User: The target is an SDR family oxidoreductase.

Target sequence: MDNNKLNGDVAIVTGGNSGIGEATAHLLAKEGAKVALLARREKEGKKVESAIKASGGEATFFQCDVAEPRQVDEVVNNVASTYGKISVLFNNAGGGDKGNFPNETDEGWERVIAVNLNGTFYVSRAAWPHLIESRNGRIVNMSSLAAQRGFSKNMYDLVGRGPSSSYYAAKAGVDAFTRYAAGMGGQHNIRVNGVRPGQIITPLTDVGGGNHSLKRAFDFIQILDGPGYPDDVANTVLFLVSNDSRFITGEIINVDGGMPGKL

Starting minibinder: MSKNEELDRVKEEIIELAEKRGLSPEVVEMISAALDNILAPFREGVYNISDPEDPEALKEEMEERVSFNGFSEADEINEILDEVLKKY

Structure prediction before any mutation:
Amino acid sequence: MDNNKLNGDVAIVTGGNSGIGEATAHLLAKEGAKVALLARREKEGKKVESAIKASGGEATFFQCDVAEPRQVDEVVNNVASTYGKISVLFNNAGGGDKGNFPNETDEGWERVIAVNLNGTFYVSRAAWPHLIESRNGRIVNMSSLAAQRGFSKNMYDLVGRGPSSSYYAAKAGVDAFTRYAAGMGGQHNIRVNGVRPGQIITPLTDVGGGNHSLKRAFDFIQILDGPGYPDDVANTVLFLVSNDSRFITGEIINVDGGMPGKL
Amino acid sequence: MSKNEELDRVKEEIIELAEKRGLSPEVVEMISAALDNILAPFREGVYNISDPEDPEALKEEMEERVSFNGFSEADEINEILDEVLKKY
Repeated sequence: MDNNKLNGDVAIVTGGNSGIGEATAHLLAKEGAKVALLARREKEGKKVESAIKASGGEATFFQCDVAEPRQVDEVVNNVASTYGKISVLFNNAGGGDKGNFPNETDEGWERVIAVNLNGTFYVSRAAWPHLIESRNGRIVNMSSLAAQRGFSKNMYDLVGRGPSSSYYAAKAGVDAFTRYAAGMGGQHNIRVNGVRPGQIITPLTDVGGGNHSLKRAFDFIQILDGPGYPDDVANTVLFLVSNDSRFITGEIINVDGGMPGKL
Repeated sequence: MSKNEELDRVKEEIIELAEKRGLSPEVVEMISAALDNILAPFREGVYNISDPEDPEALKEEMEERVSFNGFSEADEINEILDEVLKKY
């Protein structure tokens, strides 16, 4: 039996040029998928493409800003033309903004919504006809623990800072969109799920010595020791796009070392 | 001066200026860790500090990290980067 779980699959990974997206792109390619890497910066994207090819996988970089719907439509069509199908989508592109309520600007709010929420919608919409045609489409959306709760005063006292209010709103919207799209996908055999990372060390979150910016809050409430790493999220994404999860849709899985839902 | 020596100097100048401007040790450590990650593509030849457009990637990466992690010093750090990177 072939151990490549994604043979014959074509996967779009947005934000595939670093962090969790890069790790996931490598893992999906290792499992037999042809990977389309969508990201804004060409040089970094081409480096990831070359690294995947050097490992024996197949990947192609496509320059794309997911906040630009016409660009998304054009690029997704180019992916379909290049590979002949699209069967897997990982909506991983995202970002934050400086400032916290009530000091956030309109422009900062709009940018975070555009990339995290609208971008998830735009890429999903553009890929949808191709996912239908594949007859076994799978979407995983990147959410966050921010979608589920805010911090108390005591938690802010521990860390001093946190994500912007726009990030919370965007990721809660991604959770809602995930559940909605799962319902719409059932008649087409499209599964739609999500992941909510916790204390995952990436180039984005490392604020010194391999420490997450929210380490003190996470260590206080997290059940399992230590931080997680991009592969911990990538393995969950792989599970959710593989046949091993064929009866799972509309679920958003916390990859966080255990953070109790109610305390 | 080799590329790595030049990039080491860029990092040193940024840290020195950050300290001179009174940024806290926590913020300086964050900048230092961010630069280790941000400069890796430059050390690997993906970006070139002398290329007119490539220093902008460094600034964008730093701003994203500062903003995403909620540090209030974003404007100060951007001014430090502008001052140092003008030399290259």

Every structure and outcome here is a computed prediction, with no lab measurement behind it.

The first design is Ala33Ser+Phe71Asp. Binder Ala33 grazes target Asp206, Val207 and Gly208, while Phe71 rests against target Arg161 and Val207. Is this a predicted upgrade for binding?

Advisor: No, it's a large predicted downgrade. No reliable binding arrangement emerges, so the new contacts are unknown. Replacing a ring with a small, charged group may cost packing against target Val207.

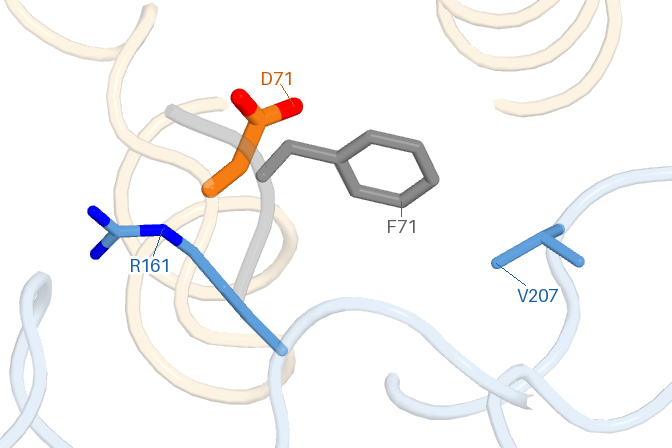
Phe71Asp near target Arg161 and Val207, with the old side chain gray, the new one orange and target residues blue. The close-ups each come from a single predicted structure, whose polar contacts are dashed; some don't hold up in repeat predictions, and the text doesn't count them.

User: Phe71Tyr+Ala74Ser changes the same ring and an alanine that brushes target Lys98. Should we expect a gain of binding?

Advisor: Yes, it gains predicted binding and becomes the current lead. Tyr71 still meets target Arg161 and Val207, and Ser74 settles against Lys98. Keeping the ring while adding hydroxyls near charged residues may help, though neither mutation is tested alone.

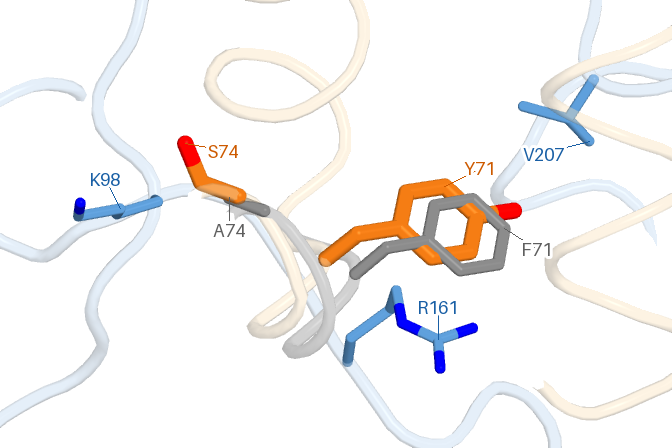
Phe71Tyr+Ala74Ser with target Lys98, Arg161 and Val207.

User: Binder Glu26 forms a salt bridge with target Arg161, and Val46 touches target Lys43 and Lys47. By your best estimate, does Glu26Asn+Val46Phe strengthen, weaken or preserve binding?

Advisor: Weakens, by this estimate. Asn26 has no stable contact, Phe46 keeps only target Lys47, and binder Asp75 loses its bridge to target Lys98. Lost charge pairing is a plausible cause.

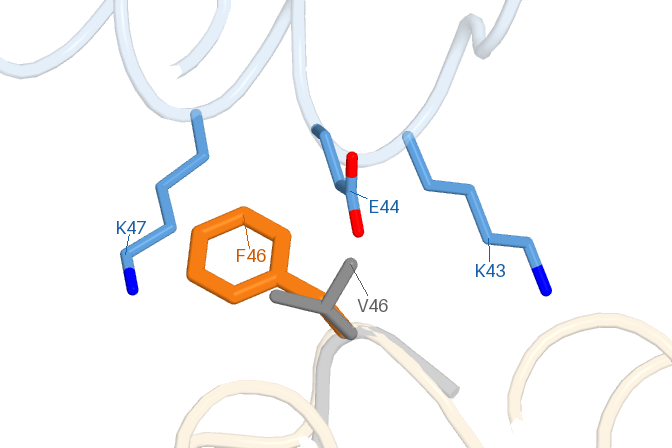
Val46Phe with target Lys43, Glu44 and Lys47.

User: Binder Glu60 pairs with target Arg41. Binder Arg65 lies against target Pro203 and Leu204, hydrogen-bonding to the proline's backbone. Is predicted binding impaired by Glu60Gly+Arg65His?

Advisor: Yes, it's predicted to be impaired. Gly60 loses the bridge, and Ser74 leaves target Lys98. His65 instead bonds to the target backbone at Leu204 and Asp206 and touches Leu204 and Val207. These contacts apparently fail to compensate, and glycine may also destabilize the helix.

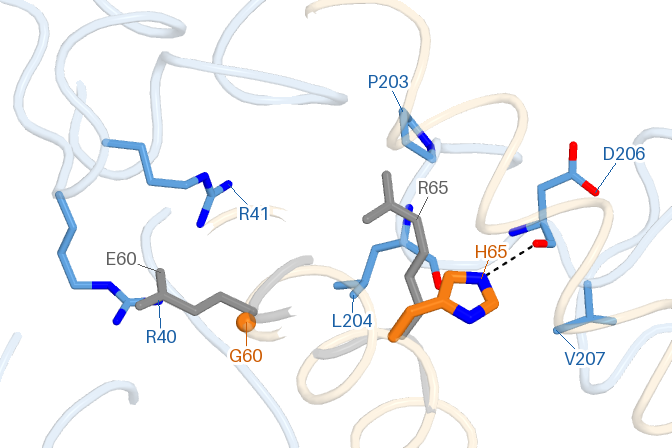
Glu60Gly+Arg65His with target Arg41, Pro203, Leu204 and Asp206.

User: Glu29Asp+Arg65Gln changes that arginine and a glutamate touching target Gly208. True or false: it's predicted to bind less well than the current lead.

Advisor: True, it's predicted to bind far less well. Gln65 keeps the backbone bond and the contact with target Leu204 but stops packing against Pro203. Asp29 has no steady partner, and binder Met30 leaves target Val207. The shorter side chains may cover this target loop poorly, outweighing new bonds to target Glu44 and Arg40.

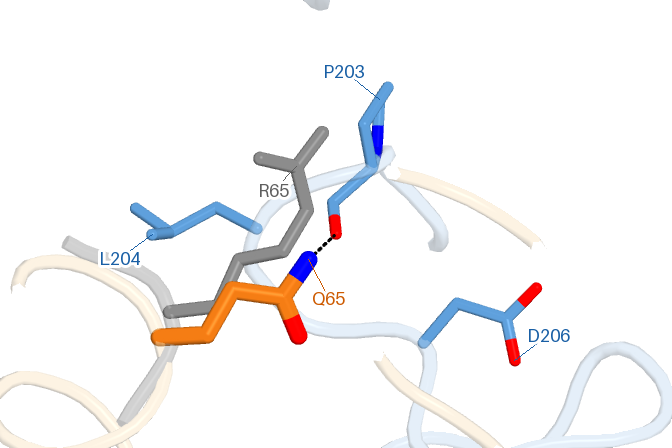
Arg65Gln with target Pro203, Leu204 and Asp206.

User: Binder Met30 leans on target Val207, and Ala33 skims the same loop. Would Met30Leu+Ala33Gly tighten or loosen the modelled grip?

Advisor: Loosen it, the prediction says. Leu30 still meets target Val207 and Gly33 grazes the loop, but binder Tyr71 loses its Val207 contact. Ser74 trades packing for a hydrogen bond with target Lys98. Altered packing or a more flexible helix could be responsible.

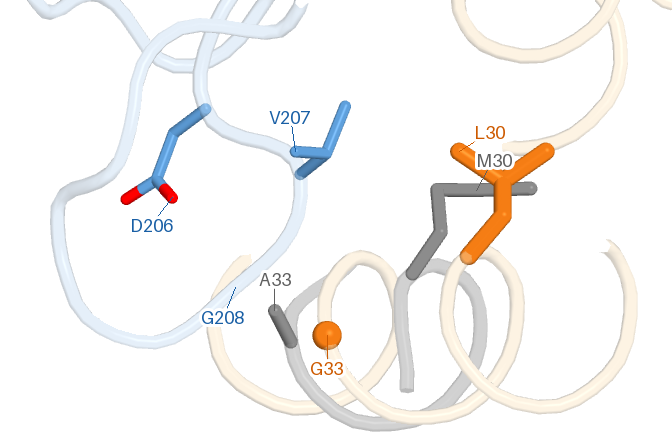
Met30Leu+Ala33Gly with target Asp206, Val207 and Gly208.

User: Binder Glu61 bridges to target Arg41 but sits near the like-charged target Glu44. Binder Ser67 touches target Asp97 and Lys98. Is Glu61Gln+Ser67Pro a predicted upgrade?

Advisor: No, it's a steep predicted downgrade, with no dependable placement on the target. Proline probably disrupts the binder's third helix, which supplies many contacts, and glutamine cannot form the salt bridge.

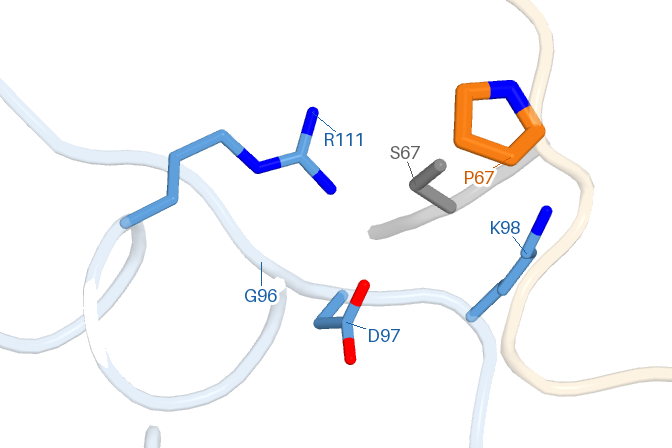
Ser67Pro, laid onto the earlier design's pose, with target Asp97 and Lys98.

User: Glu61Phe+Ser67Arg replaces the same two residues. Should it count as a predicted gain-of-binding design?

Advisor: No, it loses predicted binding. Phe61 lies against target Arg41 and Glu44 without a salt bridge. Arg67 touches target Asp97 and makes a backbone hydrogen bond with Lys98, but approaches the positive Arg111. Repulsion and the lost bridge may outweigh a new pairing of binder Glu64 with target Arg40.

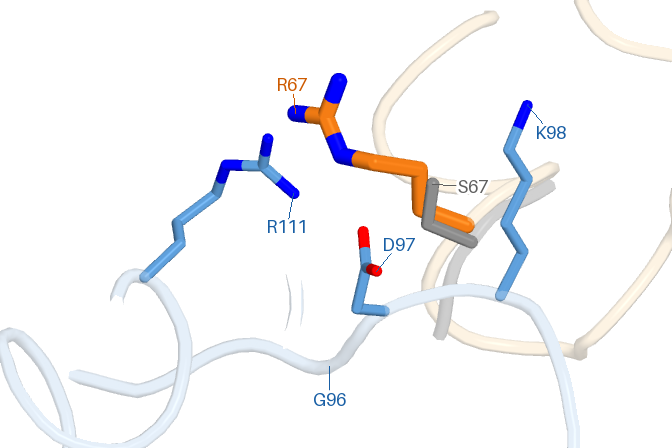
Ser67Arg with target Asp97, Lys98 and Arg111.

User: Binder Tyr47 rests on target Lys43 and Glu44, while Phe68 nestles among target Gly95, Tyr167, Leu204 and Thr205. Would you estimate that Tyr47Glu+Phe68Trp strengthens, weakens or preserves binding?

Advisor: Weakens it greatly, by this estimate. The complex is too uncertain to assign contacts. Tryptophan may be too bulky for that niche, and Glu47 may repel target Glu44.

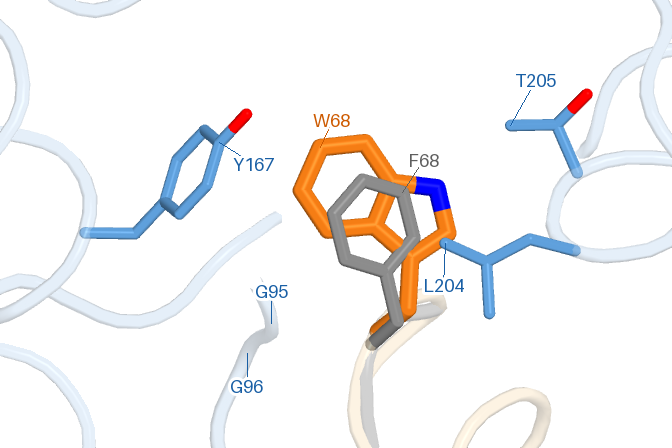
Phe68Trp with target Gly95, Tyr167, Leu204 and Thr205.

User: Glu29Ile+Arg65Phe returns to the binder residues touching target Gly208, Pro203 and Leu204. Is predicted binding impaired?

Advisor: Yes, the prediction has it impaired. Ile29 makes no lasting contact. Phe65 meets target Leu204, Asp206 and Val207 but lacks the bond to Pro203. Binder Tyr47 gains a hydrogen bond to target Glu44, yet binder Met30, Asn69 and Tyr71 all lose target Val207, suggesting that the new ring displaces them.

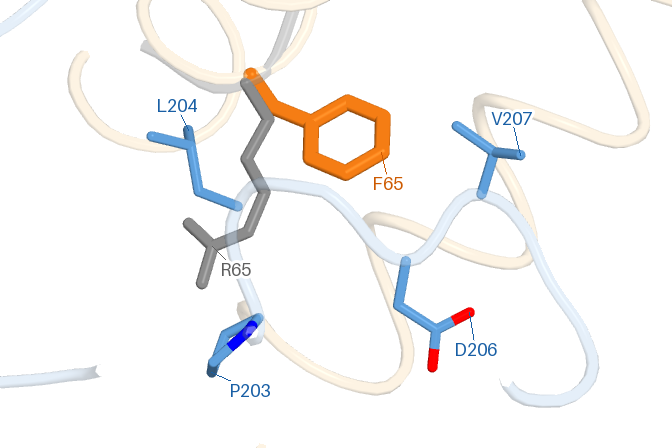
Arg65Phe with target Pro203, Leu204, Asp206 and Val207.

User: Tyr47Glu+Arg65Phe replaces the ring beside target Lys43 and Glu44 and the arginine bonded to target Pro203. True or false: its predicted binding falls short of the current lead's.

Advisor: True, it's predicted to fall far short, and no trustworthy arrangement appears. Both designs containing Tyr47Glu end this way, which hints that the tyrosine matters, though each carries a second mutation.

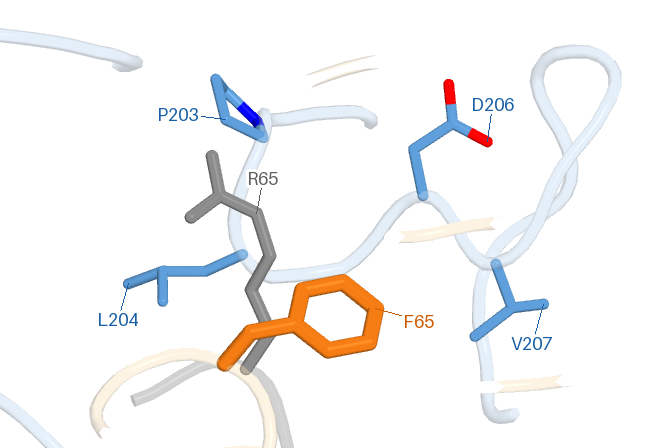
Arg65Phe beside target Pro203, Leu204, Asp206 and Val207.

User: Binder Phe68 sits by target Tyr167 and Leu204, and Ser74 touches target Lys98. Would Phe68Glu+Ser74Val tighten or loosen the modelled grip?

Advisor: Loosen it sharply, as modelled, leaving no credible contacts to inspect. Burying a charge in the phenylalanine's largely nonpolar niche is probably costly, although Val74 may contribute.

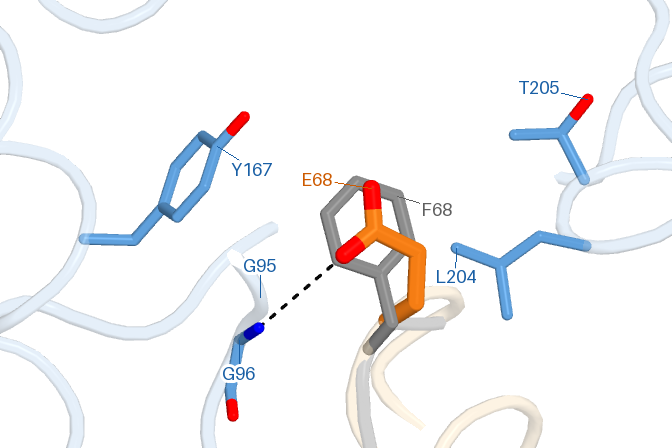
Phe68Glu with target Gly95, Tyr167, Leu204 and Thr205.

User: Binder Pro41 only just reaches target Glu44, and Ser67 lies against target Asp97 and Lys98. Is Pro41Leu+Ser67Val a predicted upgrade?

Advisor: Yes, it's a large predicted upgrade and becomes the current lead. Leu41 packs against target Glu44 and Lys47, while Val67 keeps the serine's partners. Binder Tyr47 gains a hydrogen bond to target Glu44, and Glu64 a bridge to target Arg40, although Phe68 leaves target Thr205 and Ser74 leaves target Lys98. Leucine may steady its helix and extend the packing, and valine may fit more snugly than serine, but their shares can't be separated.

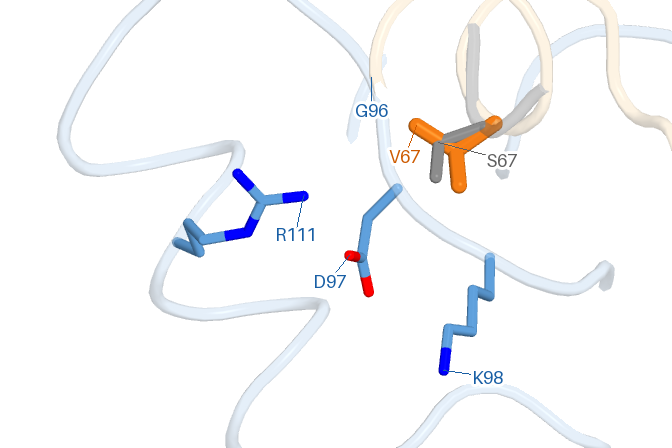
Ser67Val with target Gly96, Asp97, Lys98 and Arg111.

User: Binder Glu64 now bridges to target Arg40 and Arg41, and Gly70 brushes target Arg161 and Gly162. By your estimate, does Glu64Tyr+Gly70Asp strengthen, weaken or preserve binding?

Advisor: Weakens it greatly, by this estimate. Tyr64 bonds to the backbone of target Gly94 and touches Gly95 and Leu204. Asp70 packs and hydrogen-bonds with target Arg161 and Gly162. These additions probably can't replace the salt bridges, and the binder's loop may need glycine's flexibility.

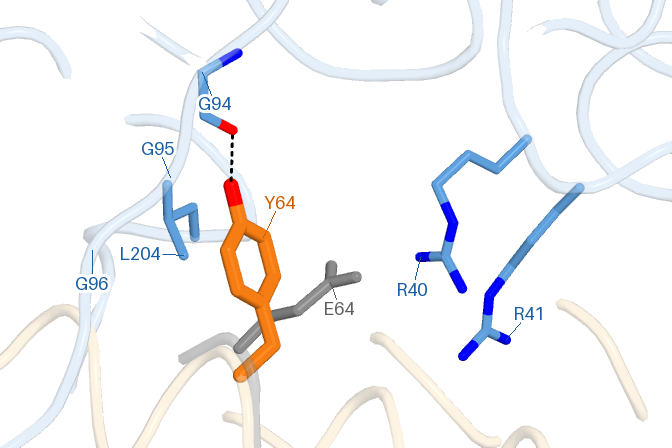
Glu64Tyr with target Arg40, Arg41, Gly94, Gly95 and Leu204.

User: Which design is best overall?

Advisor: The one carrying Pro41Leu+Ser67Val+Phe71Tyr+Ala74Ser, which is predicted to bind far better than the start.

Final sequence: MSKNEELDRVKEEIIELAEKRGLSPEVVEMISAALDNILALFREGVYNISDPEDPEALKEEMEERVVFNGYSESDEINEILDEVLKKY

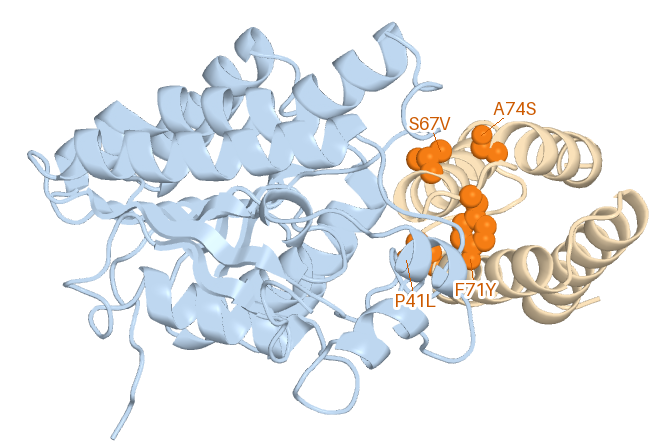
The final complex, with the target pale blue, the binder pale orange and side chains that differ from the start as orange spheres.

User: What does this target want from a binder?

Advisor: The predictions favor acidic residues facing its positive charges: binder Glu60, Glu61 and Glu64 at the target's Arg40 and Arg41 patch, Glu26 at target Arg161, and Asp75 at target Lys98. Along the target loop from Pro203 to Gly208, the favored design has backbone hydrogen bonds from binder Arg65 and Asn69, with packing from Met30, Phe68 and an aromatic ring at 71. Binder Leu41 and Tyr47 cover the target helix bearing Glu44 and Lys47, and a compact, uncharged Val67 suits target Asp97 and Lys98.

The predictions disfavor removing salt bridges, putting proline or glycine into contact helices, replacing binder Arg65, or placing a positive charge near target Arg111. They also disfavor acids in place of the binder's rings at 47, 68 and 71, and a larger ring at 68. Because the mutations come in pairs, each single-position preference remains an inference.